# Mutating an antibody Fv against a YdaS family helix-turn-helix protein

Target, a YdaS family helix-turn-helix protein from Acetobacter orientalis: MAFIALMIKPDLKRIIDLAGGRKAVADRLGVSVQAIGQWKSVPALRVCVVSEMAGLLPHQIRPDVFPAPTQQKGEAA

Starting Fv, with heavy (H:) and light (L:) chains each numbered sequentially: VH: QVQLVQSGAEVKKPGASVKVSCKASGYTFTEYFINWVRQATGQGLEWMGGMDPKDGITGYAQKFQGRVTMTTNTAISTAYMELSSLRSEDTAVYYCVRVKGPSDDDDGYNDDMPWGQGTLVTVSS VL: QSVLTQPPSASGTPGQRVTISCSGSSSNIGIFEVSWYQQLPGTAPKLLIYSNSKRASGVPDRFSGSKSGTSASLAIGGLQSEDEADYYCAAVDVDSIPELVFGGGTRLTVL

Predicted complex (target, then binder):
Amino acid sequence: MAFIALMIKPDLKRIIDLAGGRKAVADRLGVSVQAIGQWKSVPALRVCVVSEMAGLLPHQIRPDVFPAPTQQKGEAA
Amino acid sequence: QVQLVQSGAEVKKPGASVKVSCKASGYTFTEYFINWVRQATGQGLEWMGGMDPKDGITGYAQKFQGRVTMTTNTAISTAYMELSSLRSEDTAVYYCVRVKGPSDDDDGYNDDMPWGQGTLVTVSS
Amino acid sequence: QSVLTQPPSASGTPGQRVTISCSGSSSNIGIFEVSWYQQLPGTAPKLLIYSNSKRASGVPDRFSGSKSGTSASLAIGGLQSEDEADYYCAAVDVDSIPELVFGGGTRLTVL
């Protein structure tokens, strides 16, 4: 479980732009452009596809769900 | 009225440890994260880490891994930050901060972010 | 050195508009929202702007934030003497493990 007590969230609009825009993401996922427009964050089940399209790693767009490749040794007790 | 009241100033020698407390009131302690931020005299802000009081899960800045421990006592709504192996460059004011972290459901998650009053920790030989 | 770069100082006279820049990278401002904090002399910081451009509760509308690419900007219009403070930008950085990072701070002087 990757839980992060951070003050600041990913910039969804920027992430979608890096992935090629709403249409490109919608086409790849088989959803409507309007469905992408309703997102408040990249849905957990979509993170791997969207991160690949954006040239990012999953933890870079959903650090609350995905651990960084180099794991912290300070995991909760 | 949300308040975070921190313990008093500390003077320590190099190599010692310090444990700063942060007593919360005016809200449900387990519903918000607690972060710790420090500021050396005349310098900028530095995030040390944060914790979810509900389950004790922590995240520490890489710089402090191995030297910092963040804990809580939920019965008394109090968070703690302990920093070990103190050096002179650890001389700073230490702040606790209440944070409502981001979630899938809430893009306006934090328009109020109370800070504690700060705790001066001086490390000198 | 700060991951996010701010000018160390800025100044203006009452009524002027000043801007404070915050330069980051693709691993922070490029993919995370920016927040801004105000620290009045002798006090704890307080949240000023979150989500790039949204004002925290009680913050006057003469404060505004914006972001373009890997840089962010805080603008203060109608400058007042009580705006004399230190200002910090912040974002998550994910070059390695996720961390909150602050800019080095900008001391604003009102002349």

All structures and outcomes here are computed predictions, untested by experiment.

## Round 1

Given H:G59A + H:D104T + L:L100Y, predicted binding drops, and no reliable complex emerges. In the parent, H:G59 makes no steady contact, H:D104 hydrogen-bonds to target S41 and pairs with R62 despite nearby D64, and L:L100 rests against target M7 and I8. Threonine gives up the salt bridge and tyrosine may crowd a hydrophobic contact, but the effects cannot be separated.

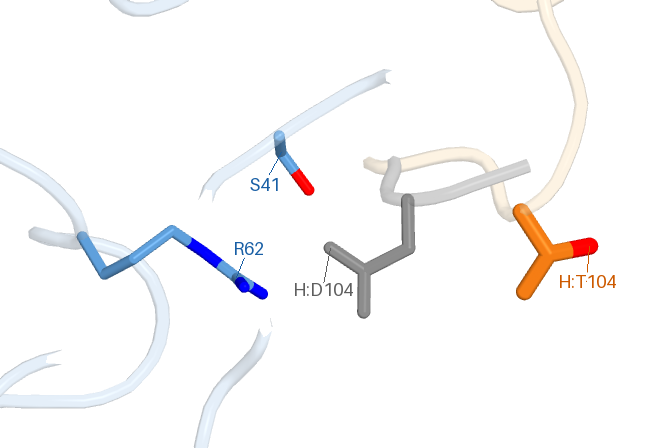
H:D104T laid onto the parent's pose near target S41 and R62, with the old side chain gray, the new one orange and the target's residues blue. In every panel, a dashed line is a polar contact in that particular model; only those that persist from model to model count as bonds in the text.

## Round 2

With H:G59H + L:P98M installed, the Fv is predicted to be a better binder, and it becomes the parent. In CDR-H2, histidine reaches target F3 and I4, which glycine could not. In CDR-L3, methionine keeps proline's contact with target P63 and adds H59 and Q60. The extra buried surface plausibly outweighs the loss of L:I31 against target Q60 and L:F32 against P63.

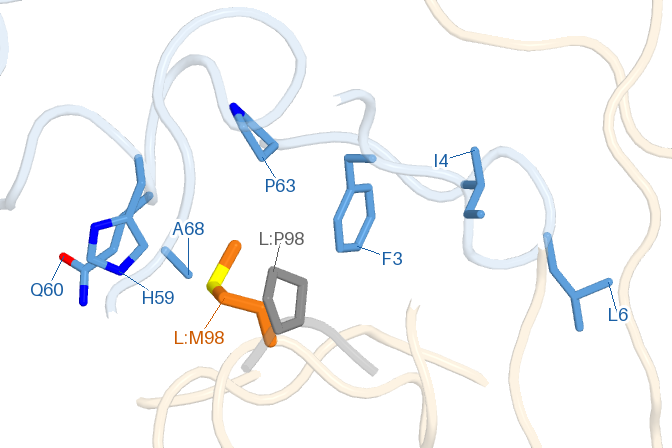
L:P98M with target H59, Q60 and P63.

## Round 3

Relative to the parent, H:F33V + H:M113E leaves the modelled association about the same, so the parent stays. H:F33 lies against target F3, whereas valine meets A5. H:M113 touches target L6 and M7, and glutamate retains only M7, while L:M98 picks up A68. Neither the ring nor the methionine appears essential.

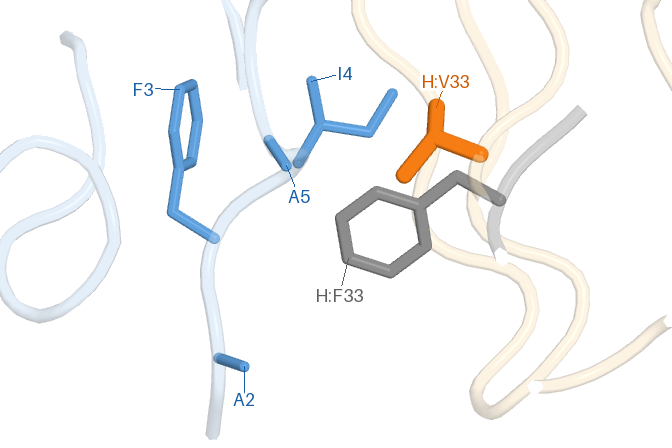
H:F33V beside target A2, F3, I4 and A5.

## Round 4

For H:G108D + H:D111K + L:I97P, predicted binding holds, and the parent is kept. Neither CDR-H3 position engages the target steadily before or after, and L:97 merely shifts from grazing target P69 to grazing T70. Elsewhere, a new salt bridge from H:D107 to target K40 may offset the loss of the L:E33 bridge to K9 and the L:S35 contact with I8.

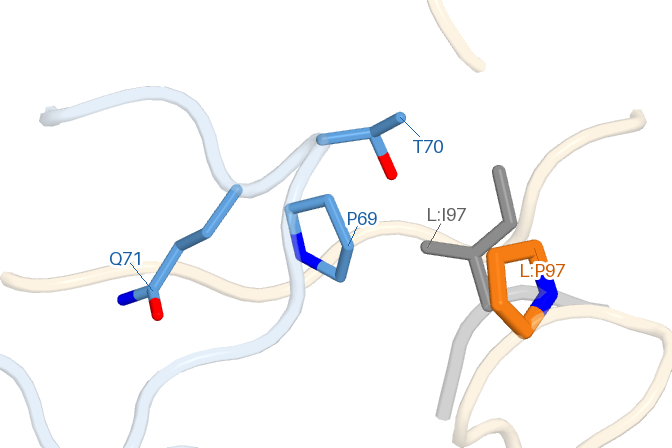
L:I97P near target P69, T70 and Q71.

## Round 5

When H:P102F + L:A90W + L:V94E is introduced, predicted binding weakens. Locally, each mutation adds contact. H:P102 only brushes target F3 and D64, while phenylalanine lies against K9, P10 and D64. Tryptophan presses on target I8, which L:A90 skims, and L:E94 keeps valine's Q60 contact while hydrogen-bonding to target H59.

However, L:F32 loses its packing with target K9, and L:E33 its salt bridge there. The added bulk may disturb CDR-L1's hold on that lysine.

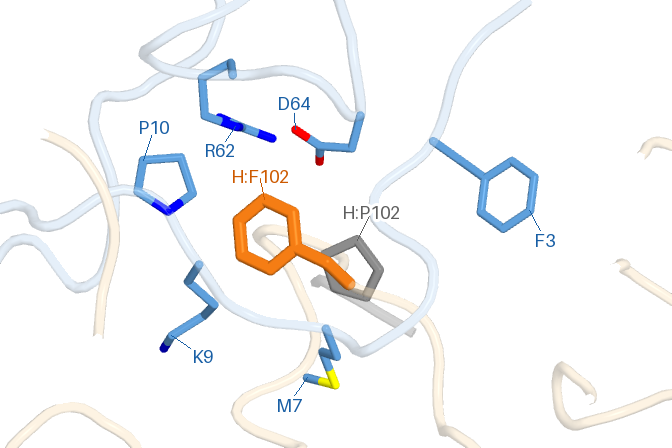
H:P102F with target K9, P10 and D64.

## Round 6

H:Y109F + L:A91Y comes out as strongly affinity-reducing in the prediction, with no trustworthy docking. In the parent, H:Y109 just grazes target M7 and L:A91 grazes I8. Losing a hydroxyl is the smaller change, so I suspect that tyrosine does not fit in the alanine's place, though the pair leaves this unproven.

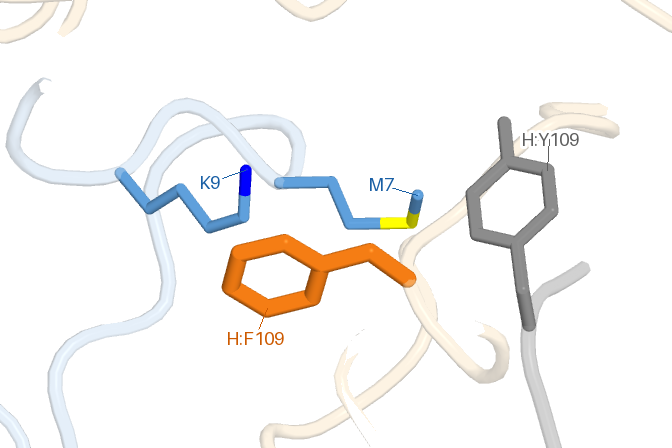
H:Y109F laid onto the parent's pose near target M7 and K9.

## Round 7

Predicted binding with H:Y109V + L:I31Y + L:S51T falls sharply, and the Fv cannot be placed with confidence. H:Y109 and L:S51 have only glancing contacts, with target M7 and K9 respectively. L:I31 has more to lose: its backbone hydrogen-bonds to that of target D11, and its side chain sits against L56. A tyrosine there could push the backbones apart.

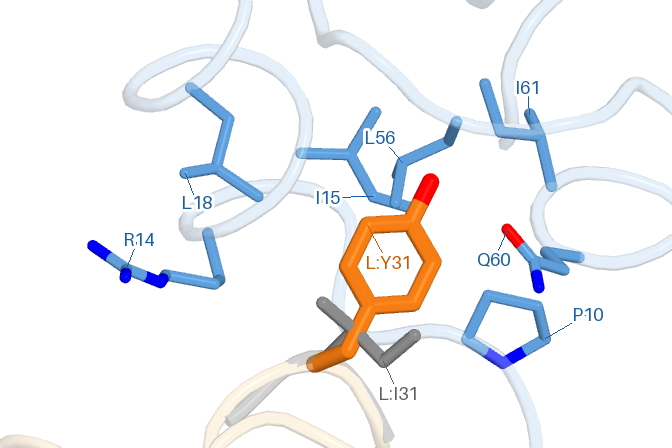
L:I31Y laid onto the parent's pose among target R14, I15, L56 and Q60.

## Round 8

Carrying H:F33P + H:D106P + L:E33I, the Fv is predicted to be a much poorer binder, without a dependable pose. H:F33 normally contacts target F3, and H:D106 contacts K40. L:E33 holds target K9 by a backbone hydrogen bond and a salt bridge, and also touches D11. Isoleucine cannot pair with the lysine, and the prolines may distort their loops.

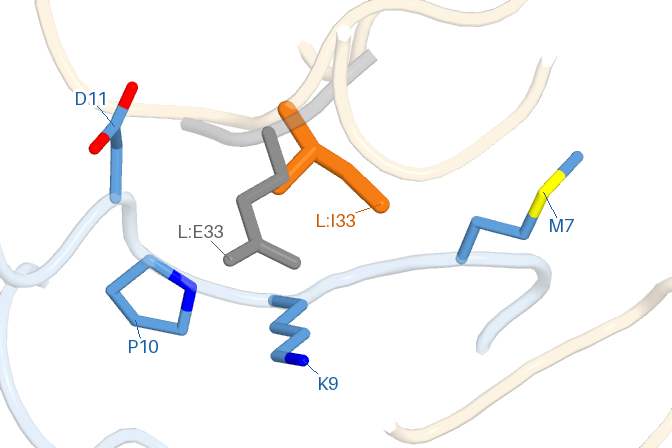
L:E33I with target M7, K9, P10 and D11.

## Round 9

Compared with the parent, H:F33I + H:N35W greatly weakens the modelled association, leaving the binding mode unresolved. H:F33 meets target F3, while H:N35 nestles against L6 and hydrogen-bonds to its backbone. Since valine was tolerated at H:33, tryptophan is the likelier problem: it replaces a small amide close to the target's main chain.

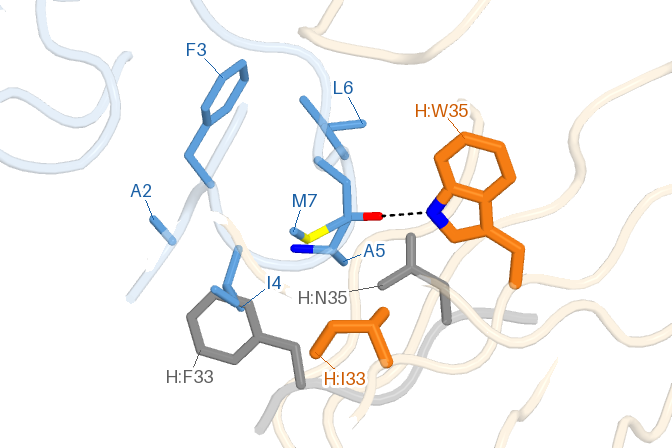
H:N35W and H:F33I along target A2 to M7.

## Round 10

In the case of L:S35T + L:L100I, predicted binding holds, and the parent is unchanged. Threonine touches target I8 as serine does, and isoleucine keeps leucine's contacts with A5, L6 and I8. These conservative swaps seem to fit the hydrophobic stretch equally well.

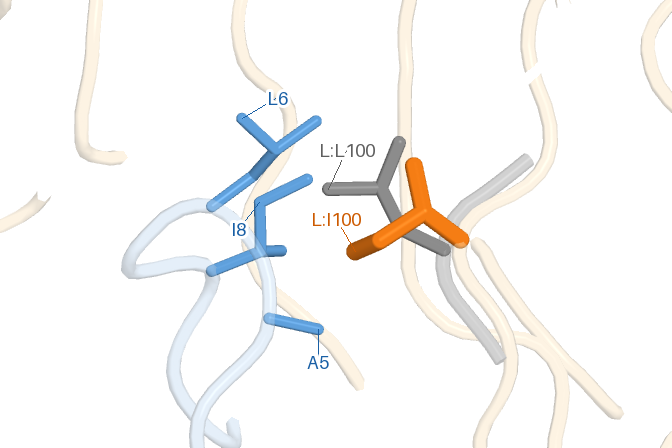
L:L100I against target A5, L6 and I8.

## Round 11

When H:Y109P + L:A91L + L:L100I goes into the parent, predicted binding is severely weakened and no credible complex forms. L:L100I has just been tolerated beside target A5, L6 and I8, which points toward the other mutations. Proline may reshape CDR-H3 near target M7, or leucine may overfill the space by I8. Both enlargements of L:A91 came with a change at H:109, so the cause stays ambiguous.

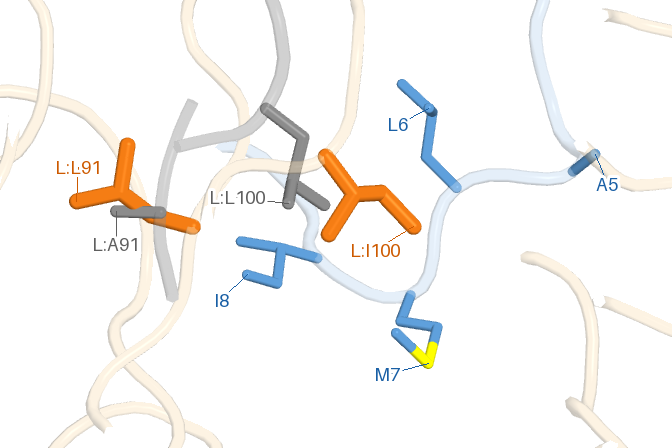
L:L100I and L:A91L with target A5, L6, M7 and I8.

## Round 12

The prediction marks H:G108D + L:V94S + L:M98P as affinity-enhancing, making this the new parent. L:V94 simply leans on target Q60, whereas serine hydrogen-bonds to it and bonds through its backbone to target H59. The restored L:P98 keeps target H59 but gives up Q60 and P63, and H:108 still makes no steady contact.

Elsewhere, H:H59 gains target A2 and L:I31 regains Q60, while L:E33 loses its K9 salt bridge. Serine's fit to this polar patch is an attractive explanation, although it is not tested alone.

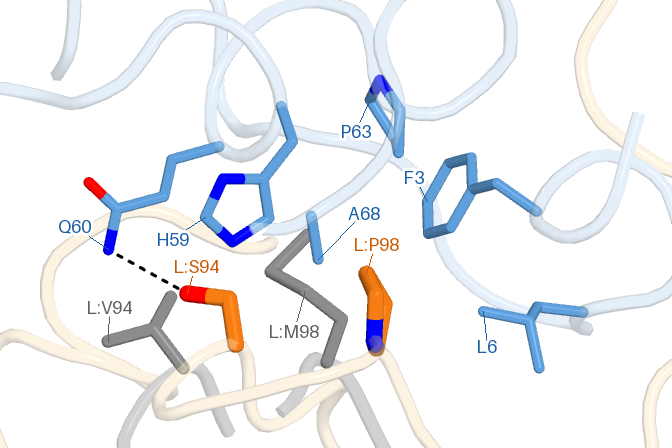
L:M98P and L:V94S near target H59, Q60 and P63.

## Round 13

Given H:D111E + H:M113Q + L:G30E, predicted binding rises, and all three are carried forward. L:G30 offers target R14 only a backbone hydrogen bond; glutamate forms a salt bridge with it and lies along R14 and L18. H:111 remains without steady contact, and glutamine at H:113 only brushes target M7, where methionine packed. H:D52 also gains target I4, and L:F32 recovers P63. The new charge pair is the most plausible contributor.

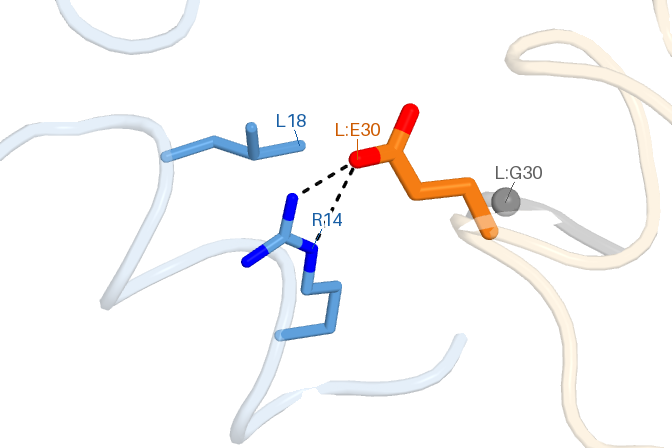
L:G30E with target R14 and L18.

## Round 14

With H:P102E + L:S35F, the model predicts a far inferior binder. H:P102 rests against target K9; glutamate loses that contact and sits near D64, where repulsion is likely. Phenylalanine makes fuller contact with target I8 than L:S35 does, but may wedge the interface open. Also lost are the H:D107 salt bridge to target K40, the H:N110 hydrogen bond to the M7 backbone, and the L:F32 contact with P63.

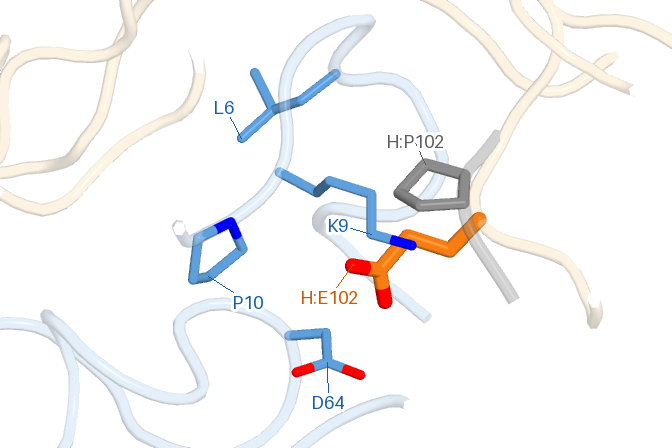
H:P102E near target K9, P10 and D64.

## Round 15

Against the parent, H:F33V + H:D105E + H:D107E barely alters the predicted association and is not adopted. Valine keeps target I4 but loses A5. H:105 grazes target K40 with either acid, while lengthening H:D107 turns its K40 salt bridge into a glancing touch.

The pose shifts: H:V99 gains target L6, while H:N35 loses its bond to the A5 backbone, H:D52 loses I4 and H:H59 loses L6. The contacts do not explain why these losses cost so little.

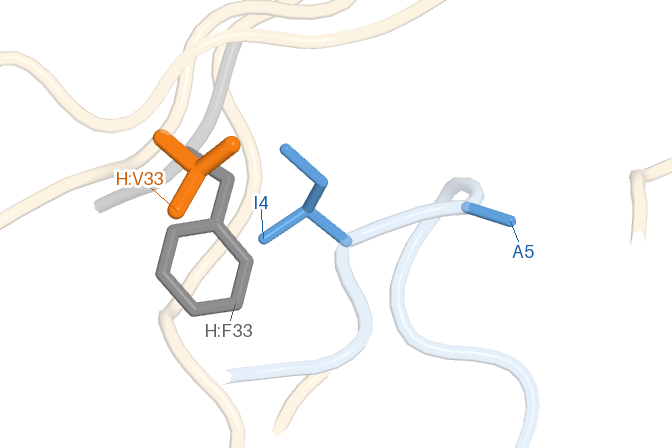
H:F33V beside target I4 and A5.

## Round 16

For H:G50S + L:N52D + L:P98G, predicted binding worsens greatly. L:N52 hydrogen-bonds to target D11, and aspartate puts a like charge there instead. L:P98 fits against target F3, H59 and P63, whereas glycine only skims A68. Serine at H:50 bonds to the backbone of target A5, which glycine hardly reaches, but H:N35 loses that same bond.

Target I4 passes from H:D52 to H:H59, and L:F32 loses K9. Repulsion and lost packing probably both contribute.

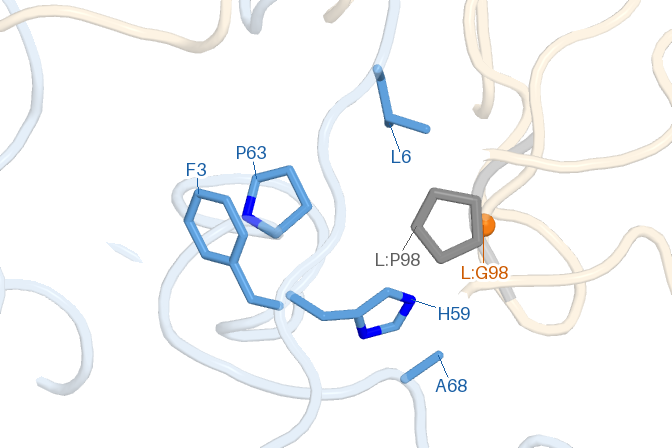
L:P98G with target F3, H59, P63 and A68.

## Round 17

Introducing L:E33Q + L:S94R weakens predicted binding drastically, and the pose becomes unreliable. L:E33 contacts target K9 and D11 and bonds to the K9 backbone. Glutamine could preserve this, though it removes a charge beside the lysine. Arginine is the larger change and may not fit where L:S94 hydrogen-bonds to target H59 and Q60.

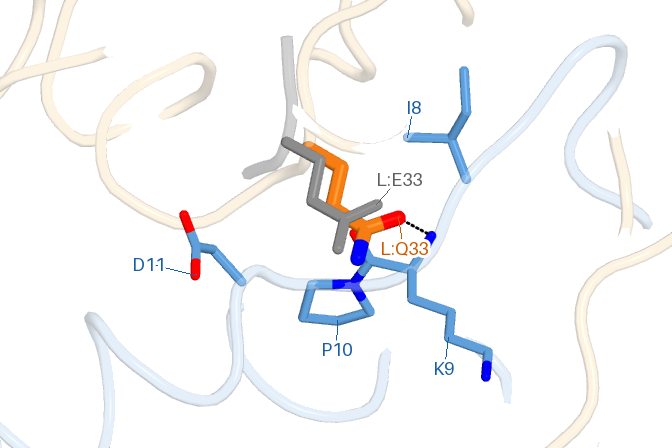
L:E33Q with target I8, K9, P10 and D11.

## Round 18

H:D104Y + H:Y109W + L:S35I is predicted to be affinity-neutral, so the parent stands. Tyrosine trades the H:D104 hydrogen bond to target S41 for packing across K9, P10, S41, R62 and D64. Tryptophan moves the H:109 contact from target K9 to M7, and isoleucine engages M7 and I8, where L:S35 only brushes I8. These gains may be cancelled as H:F33 and H:D52 lose target I4 and H:H59 loses L6.

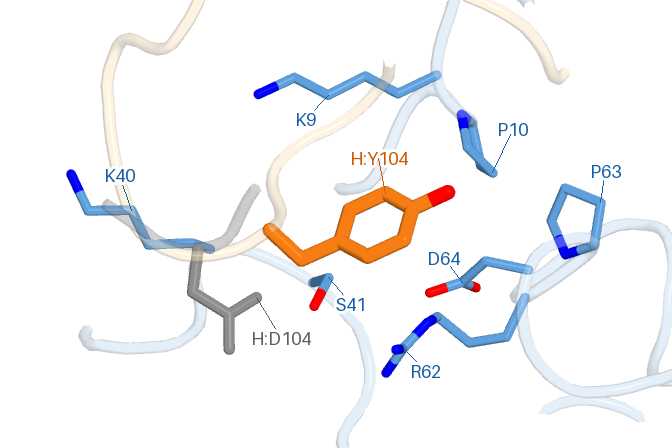
H:D104Y with target K9, P10, S41, R62 and D64.

## What the target wants from a binder

The best design is the parent from round 13, predicted to bind far better than the start, with a confidently modelled interface. It carries H:G59H + H:G108D + H:D111E + H:M113Q + L:G30E + L:V94S.

Its sequence: VH: QVQLVQSGAEVKKPGASVKVSCKASGYTFTEYFINWVRQATGQGLEWMGGMDPKDGITHYAQKFQGRVTMTTNTAISTAYMELSSLRSEDTAVYYCVRVKGPSDDDDDYNEDQPWGQGTLVTVSS VL: QSVLTQPPSASGTPGQRVTISCSGSSSNIEIFEVSWYQQLPGTAPKLLIYSNSKRASGVPDRFSGSKSGTSASLAIGGLQSEDEADYYCAAVDSDSIPELVFGGGTRLTVL

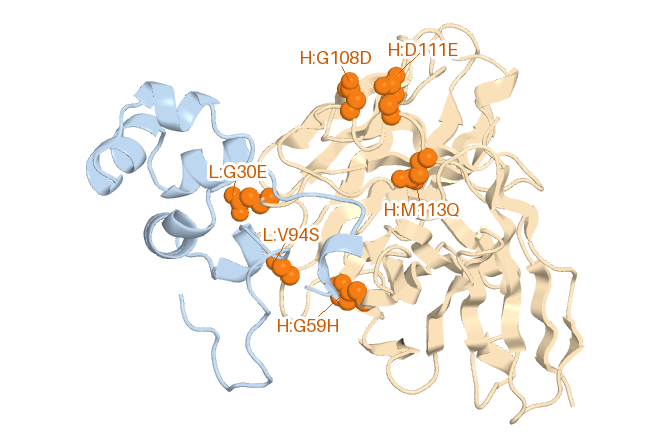
The whole final complex, with the target pale blue, the Fv pale orange and side chains that differ from the start as orange spheres.

The predictions favor a close fit along the target's N-terminal stretch, though mutations always came in groups and individual roles are inferred. Target F3 to I8 suits nonpolar surface from H:F33, H:W47, H:H59, H:V99, L:V92 and L:L100, with valine tolerated at H:33 and isoleucine at L:100. The target's backbone takes hydrogen bonds from H:N35, H:N110, L:I31 and L:E33, while L:F32 and H:P102 flank K9.

Around this core, the models favor complementary polar groups: glutamate at L:30 for target R14, neutral L:N52 and positive L:K67 for D11, and a small serine at L:94 for target H59 and Q60. Proline or methionine at L:98 supplies packing nearby. The CDR-H3 contacts with target K40 and S41 appear more negotiable.

The predictions argue against new acids at L:52 or H:102, facing target D11 and D64, and against glycine at L:98. They also disfavor large side chains at H:35, L:90, L:91 and L:94, and aromatics at L:31, L:35 and L:100. Extra contact at one position repeatedly brings no predicted gain when the surrounding interface loosens.